# A minibinder against the glycine cleavage system H protein of Lentisphaerota

The surface that this minibinder covers on the glycine cleavage system H protein of Lentisphaerota is made of strands near the start of the chain, neighbouring loops and a short helix toward the far end. It mixes hydrophobic side chains with backbone groups and several acidic residues. The 63-residue binder meets it with three strands and adjoining loops. All structures and binding outcomes described here come from a prediction model, and none is a measurement.

Target sequence: MKRYTKEHEWVEIKGTEAYIGVTAFAAKELGDITFVEMQPEGTDLIIGDVLGTIESVKAASDVYSPISGTVAAINTDLEEEPGIINNSPEEKGWVCKLDNIDLVELDELMTKEQYDKYLKETSTPSKK

Starting binder sequence: RKRPRTINFVVRVKPELKDEMKAILTAFVDAVNASPKLEAYMIYQLDDDGNYWDFIVQIKAKQ

The predicted pose of the binder on its target:
Amino acid sequence: MKRYTKEHEWVEIKGTEAYIGVTAFAAKELGDITFVEMQPEGTDLIIGDVLGTIESVKAASDVYSPISGTVAAINTDLEEEPGIINNSPEEKGWVCKLDNIDLVELDELMTKEQYDKYLKETSTPSKK
Amino acid sequence: RKRPRTINFVVRVKPELKDEMKAILTAFVDAVNASPKLEAYMIYQLDDDGNYWDFIVQIKAKQ
């Protein structure tokens, strides 16, 4: 099950754990990602807390946790290859996973269909 | 920072048992939610390979 935020984060539930990353839209808006820093393992987070930071050639952006939980692991592949987020944002480009998650919070998040509609509504071309 | 305590478990079944397990676990969740002191939440999904249905159940104290 995959859910999305208006801040362009995703969460995917696998067993009792949650994988977290940024959407393809966010990765494209950031450009070439050069550095990733996540809260360390064992950090307790509530929904909306800063999970970490992504830096690109042109900007830095905070990543907010889409769900409450405890950092179980960070994606260490991003230390040497942060560009994985650009090339595979919603699969290999996950930034951290949480355990001890609060499942009921999923009801507050968008489905993929809702997120795709949200993108269309907020990115309507103005030139035509 | 203190978060509410929860009990979490996964029930994994083959696709031919999905509807029967859904009915059983829905009744369990309904029974828990009838308690004045406890509440339950459930999601269910295919695993990544599509070989099993996972029922993910959470129980916690009512606030």

Each design is made from the best design so far and compared with it. Mutations are always in the binder.

## The binder's strands and flanking loops

The first design has methionine in place of Ile43 and phenylalanine in place of Ile56. Ile43, on the second strand, rests against target Met1, Ile13 and Leu106, while Ile56, on the third, touches target Gly15 and Leu103. The design is less likely to bind, by the model, and is set aside. It has no reliable docked position, so neither mutation can be singled out.

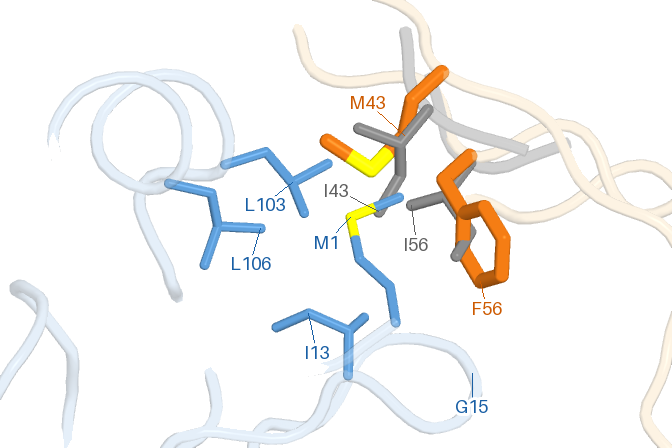
Methionine in place of Ile43 and phenylalanine in place of Ile56 near target Met1, Ile13, Gly15, Leu103 and Leu106, with old side chains gray, new ones orange and target residues blue. These views use one predicted model apiece and draw its polar contacts as dashes; only those that persist from model to model count as bonds in the text.

Next come glutamate in place of Gln45 and glutamate in place of Asp48. Gln45, on the second strand, lies against target Met1 and hydrogen-bonds to the backbone of Met1 and Ile13. Asp48, in a loop, forms a salt bridge with target Lys14 close to the like-charged Glu12. Predicted binding is about the same, and the starting design stays. Glu48 keeps the same charged neighbours. Glu45 holds Met1 but loses the bond to Ile13, perhaps because a carboxylate cannot donate hydrogen bonds, and binder Tyr41 stops packing on target Asp107.

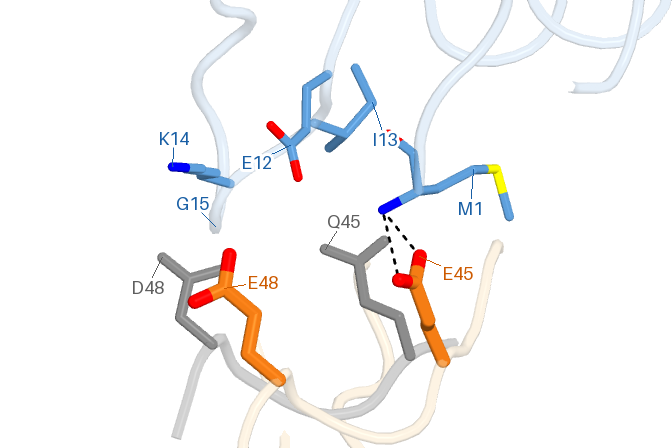
Glutamate in place of both Gln45 and Asp48, beside target Met1, Glu12, Ile13 and Lys14.

Another design carries tryptophan in place of Arg1 and alanine in place of Val10. Arg1, in the opening loop, lies on target Ile46 and pairs with Asp49, while Val10, on the first strand, touches target Gly15. This pair underperforms in silico and is dropped. The model cannot place the binder with confidence. Losing the positive charge, the valine's packing or both could be responsible.

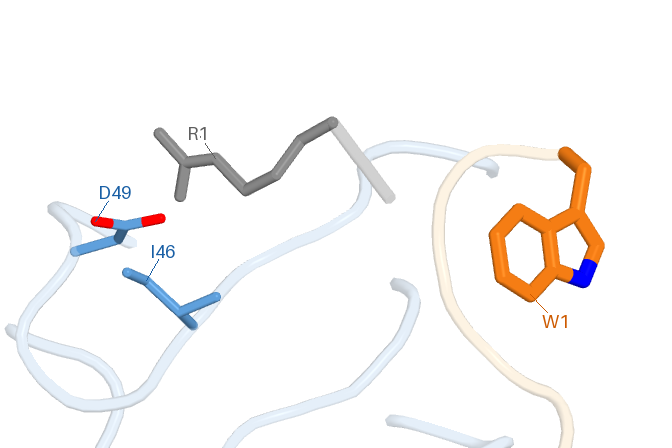
Tryptophan in place of Arg1, laid onto the earlier design's pose, with target Ile46 and Asp49.

Tryptophan in place of Ile56 enlarges the side chain that meets target Gly15 and Leu103. The design performs about equally in silico and is not adopted. Trp56 packs on target Met1 and Ile13 and hydrogen-bonds to the Gly15 backbone, while binder Thr6 and Gln58 gain contacts with target Ile101 and Asp102, respectively. However, binder Ile43 loses Ile13 and Leu106, and Gln45 loses its bond to Met1. The ring appears to take over surface from its neighbours, with little net gain.

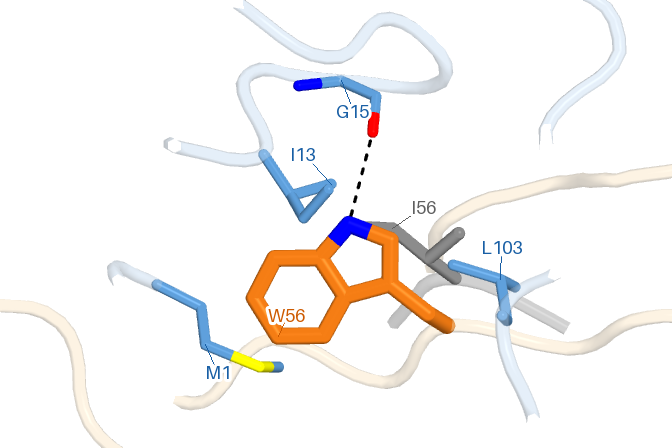
Tryptophan in place of Ile56, among target Met1, Ile13, Gly15 and Leu103.

Alanine in place of Asp48 removes the charge near target Lys14 and Glu12. By the model, binding is about as likely as before, and Asp48 is retained. Ala48 makes no lasting contact with the target. The salt bridge thus seems worth little, possibly because repulsion from Glu12 offsets it.

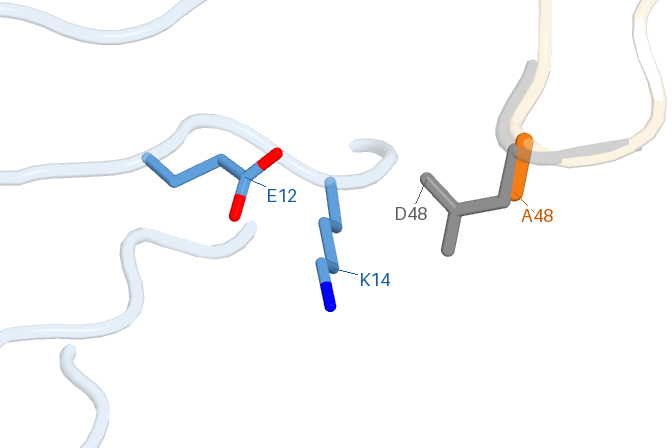
Alanine in place of Asp48, near target Glu12 and Lys14.

## The Leu103 region and the Lys14 edge

On the third strand, Gln58 packs against target Leu103 and hydrogen-bonds to the backbone of Ile101 and Leu103. With phenylalanine in place of Gln58, the binder is predicted to bind more weakly, and the mutation is discarded. No dependable pose emerges. A bulky ring that cannot hydrogen-bond may fit poorly so near the target's backbone.

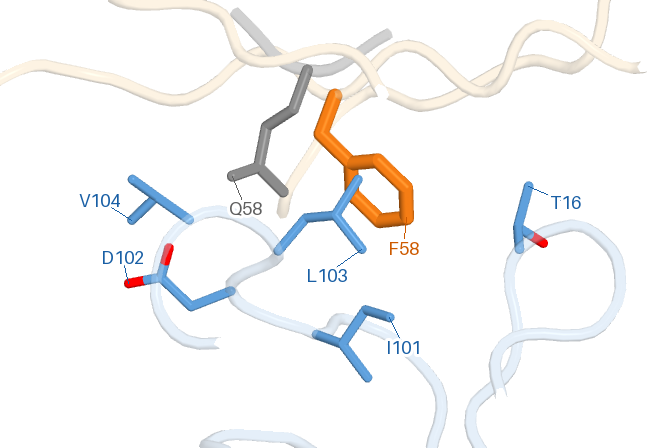
Phenylalanine in place of Gln58, with target Thr16, Ile101, Asp102, Leu103 and Val104.

Serine in place of Gln58 puts a short polar side chain against the same stretch, target Ile101 to Leu103. This design is predicted to bind more tightly and becomes the best design so far. Ser58 still touches Leu103, though the glutamine's hydrogen bonds are gone. Meanwhile binder Arg3 gains salt bridges with target Asp44 and Asp102 and a bond to the Gly69 backbone. The smaller residue may let the binder settle into a better position.

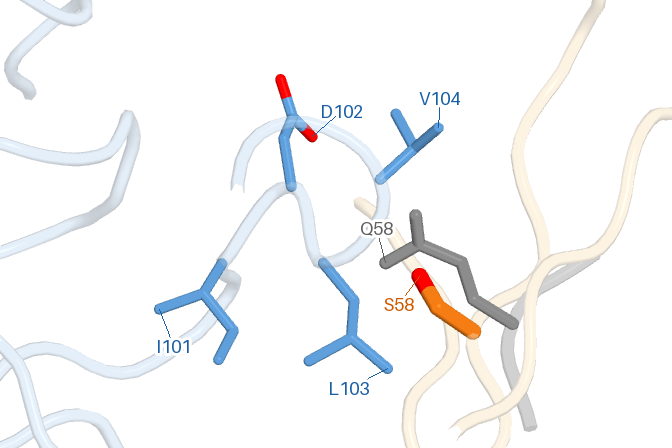
Serine in place of Gln58, beside target Ile101, Asp102, Leu103 and Val104.

The following design has proline in place of Asp48, the loop residue that faces target Lys14 and Glu12. It underperforms in silico and is not kept. Pro48 has no persistent target contact, but neither does alanine, which is tolerated. The likelier cause is therefore proline's restriction of the loop backbone.

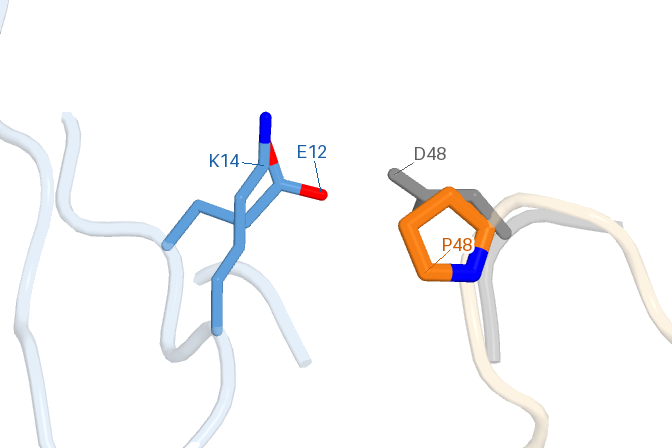
Proline in place of Asp48, near target Glu12 and Lys14.

Tyr41, on the second strand, covers Leu103, Val104 and Asp107 of the target's helix and hydrogen-bonds to Asp107. Tryptophan in place of Tyr41 makes binding less likely, by the model, so tyrosine stays. Trp41 covers the same residues without the hydrogen bond, and binder Arg3 loses its links to target Asp44 and Gly69. The tyrosine hydroxyl probably supplies something that ring area alone cannot.

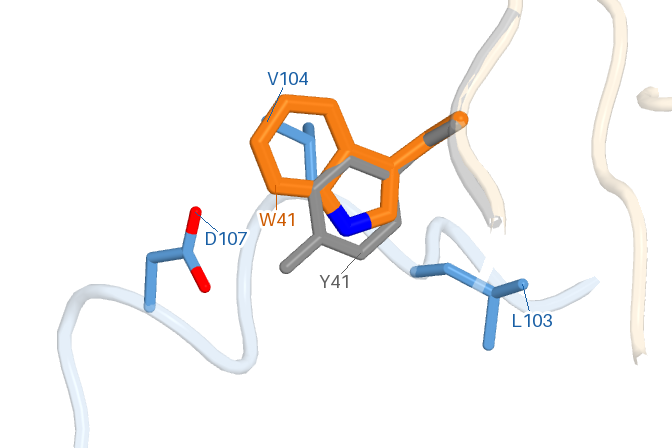
Tryptophan in place of Tyr41, against target Leu103, Val104 and Asp107.

Valine in place of Thr6 arrives together with leucine in place of Lys22. Thr6, on the first strand, hydrogen-bonds at this stage to the backbone of target Ile101, whereas Lys22, in the binder's first helix, has no regular target contact. The design outperforms the best design so far in silico, and both mutations are carried forward. Val6 and binder Lys60 now pack on target Asp102, while Arg3 gives up its salt bridge there and its bond to Gly69. Leu22 also stays clear of the target. Closer packing or a steadier binder helix could explain the gain, and the mutations are never tested separately.

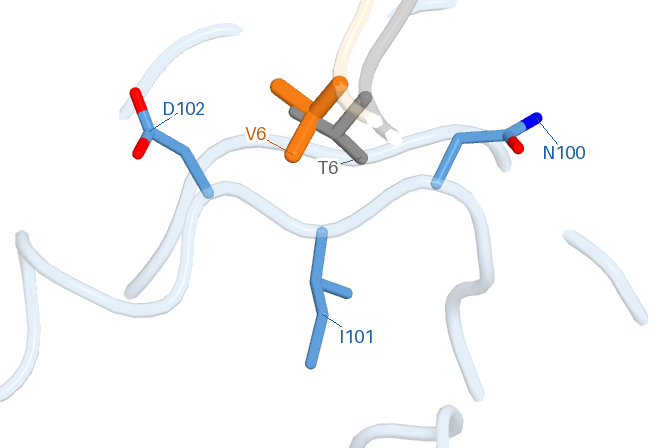
Valine in place of Thr6, beside target Asn100, Ile101 and Asp102.

## The surface around Met1, Ile13 and Leu103

Methionine in place of Ile43 now appears alone, where isoleucine touches target Met1, Ile13, Leu103 and Leu106. The binder is predicted to bind more weakly, and Ile43 remains. Met43 loses touch with Met1, binder Gln45 loses its bond to that residue, and Ile56 leaves target Gly15. A branched side chain seems to fit this hydrophobic patch better than a long, flexible one.

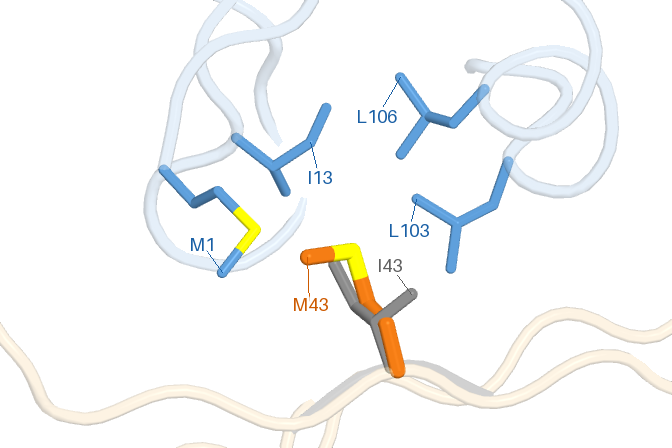
Methionine in place of Ile43, among target Met1, Ile13, Leu103 and Leu106.

Arginine in place of Gln45 alters the residue that packs on target Met1 and bonds to the Met1 and Ile13 backbone. By the model, this design is far less likely to bind, and it is rejected. Arg45 keeps the bond to Ile13 but loses Met1 entirely. Since glutamate holds Met1 and is tolerated in its paired design, that contact may be the more important one. Arginine's length and positive charge may both be awkward beside the target's amino terminus.

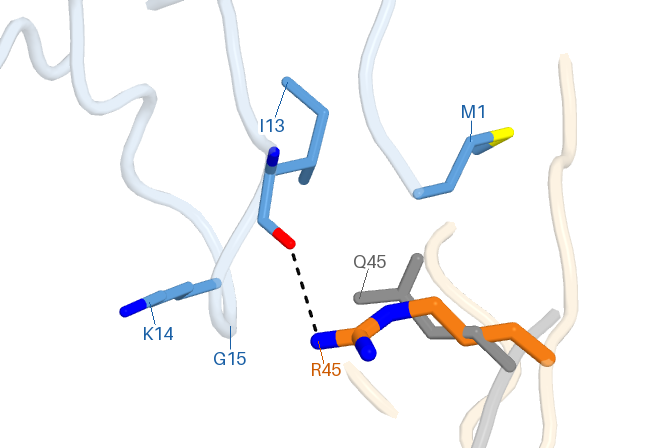
Arginine in place of Gln45, with target Met1, Ile13, Lys14 and Gly15.

Proline in place of Gln45 changes the same link to target Met1 and Ile13. It underperforms in silico and is also left behind. Pro45 only grazes Met1 and makes no hydrogen bond to the target, and binder Ile43 loses target Leu106. Proline may additionally distort the strand that carries both binder residues.

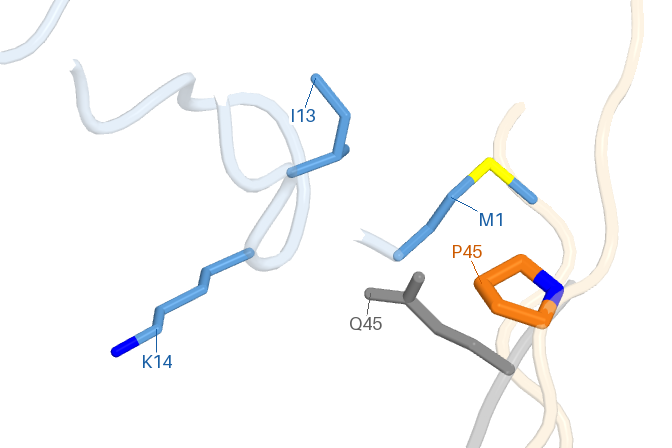
Proline in place of Gln45, near target Met1, Ile13 and Lys14.

Asparagine in place of Val57 changes a third-strand residue with no consistent target contact. The design is predicted to bind more tightly and takes over as the best design so far. Asn57 merely brushes target Leu103, but binder Val6 gains packing on target Ile101, and binder Asn8 packs on target Asn100 and bonds to its backbone. The benefit looks indirect, and the contacts do not show how it arises.

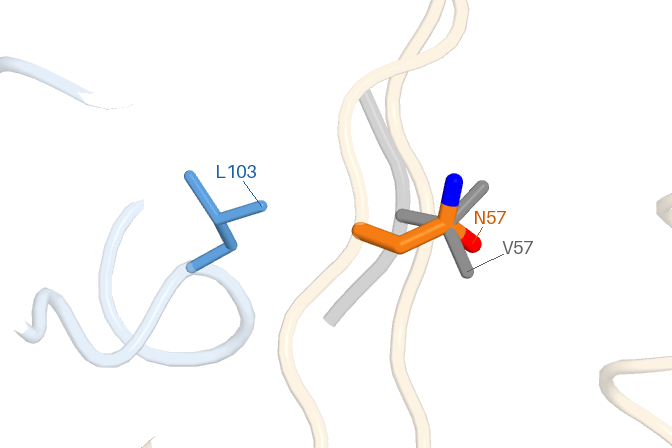
Asparagine in place of Val57, with target Leu103.

Ile56 now rests on target Ile13, Gly15 and Leu103. With tyrosine in place of Ile56, the design underperforms by a wide margin in silico and is not kept. The model finds no convincing arrangement of the complex. Size alone is an inadequate explanation, because the larger tryptophan is tolerated in the starting design. Tyrosine may be unable to make a comparable compensating fit.

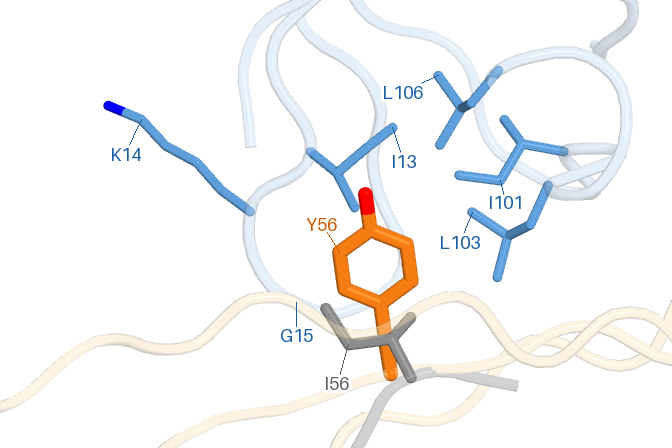
Tyrosine in place of Ile56, laid onto the earlier design's pose, with target Ile13, Gly15, Leu103 and Leu106.

Glutamate in place of Ile43 brings a charge to the position touching target Met1, Ile13 and Leu106. Predicted binding is much weaker, and isoleucine is retained. Of those partners Glu43 keeps only Met1, and it approaches the like-charged target Asp107, while binder Ile56 loses Gly15. Lost hydrophobic packing and charge repulsion probably both contribute.

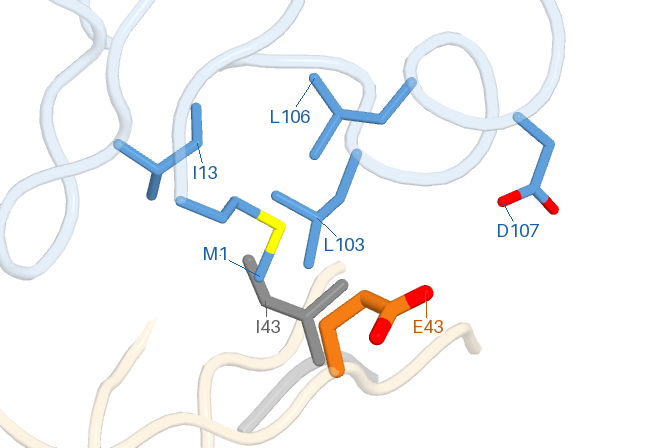
Glutamate in place of Ile43, among target Met1, Ile13, Leu103, Leu106 and Asp107.

## The interface as a whole

The best design overall carries valine in place of Thr6, leucine in place of Lys22, asparagine in place of Val57 and serine in place of Gln58. It is predicted to bind far more tightly than the starting design, and its interface is modelled with confidence.

Final binder sequence: RKRPRVINFVVRVKPELKDEMLAILTAFVDAVNASPKLEAYMIYQLDDDGNYWDFINSIKAKQ

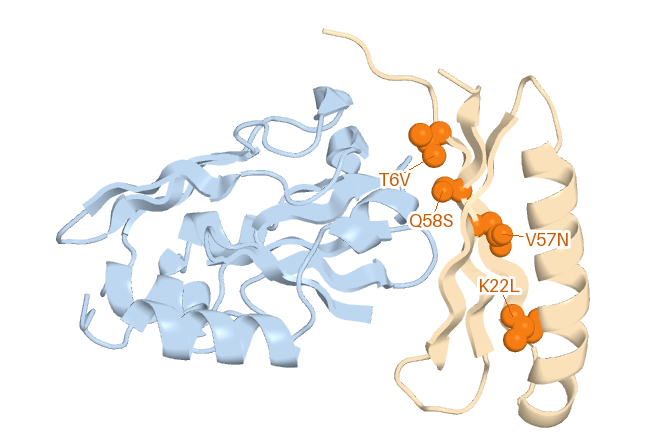
The whole final complex, with the target pale blue, the binder pale orange and the side chains that differ from the start as orange spheres.

The predictions favor a compact hydrophobic centre, with binder Ile43 and Ile56 covering target Met1, Ile13, Gly15, Leu103 and Leu106. Around it, they favor binder Tyr41 bonding to target Asp107, Gln45 reaching the Met1 and Ile13 backbone, and a small polar residue at position 58, where serine ends up bonding to the Leu103 backbone. Asn57 is preferred too, apparently indirectly, and Val6 and Leu22 are supported only as a pair.

At the rim, binder Val6 and Asn8 lie along target Asn100 and Ile101, while Arg1 and Lys60 answer the acidic target residues Asp49 and Asp102, although these contacts are not tested singly. The charge at binder position 48 appears dispensable. The predictions weigh most heavily against glutamate at binder position 43, arginine at 45 and tyrosine at 56. They also disfavor tryptophan at 41, methionine at 43, phenylalanine at 58 and proline at 45 or 48.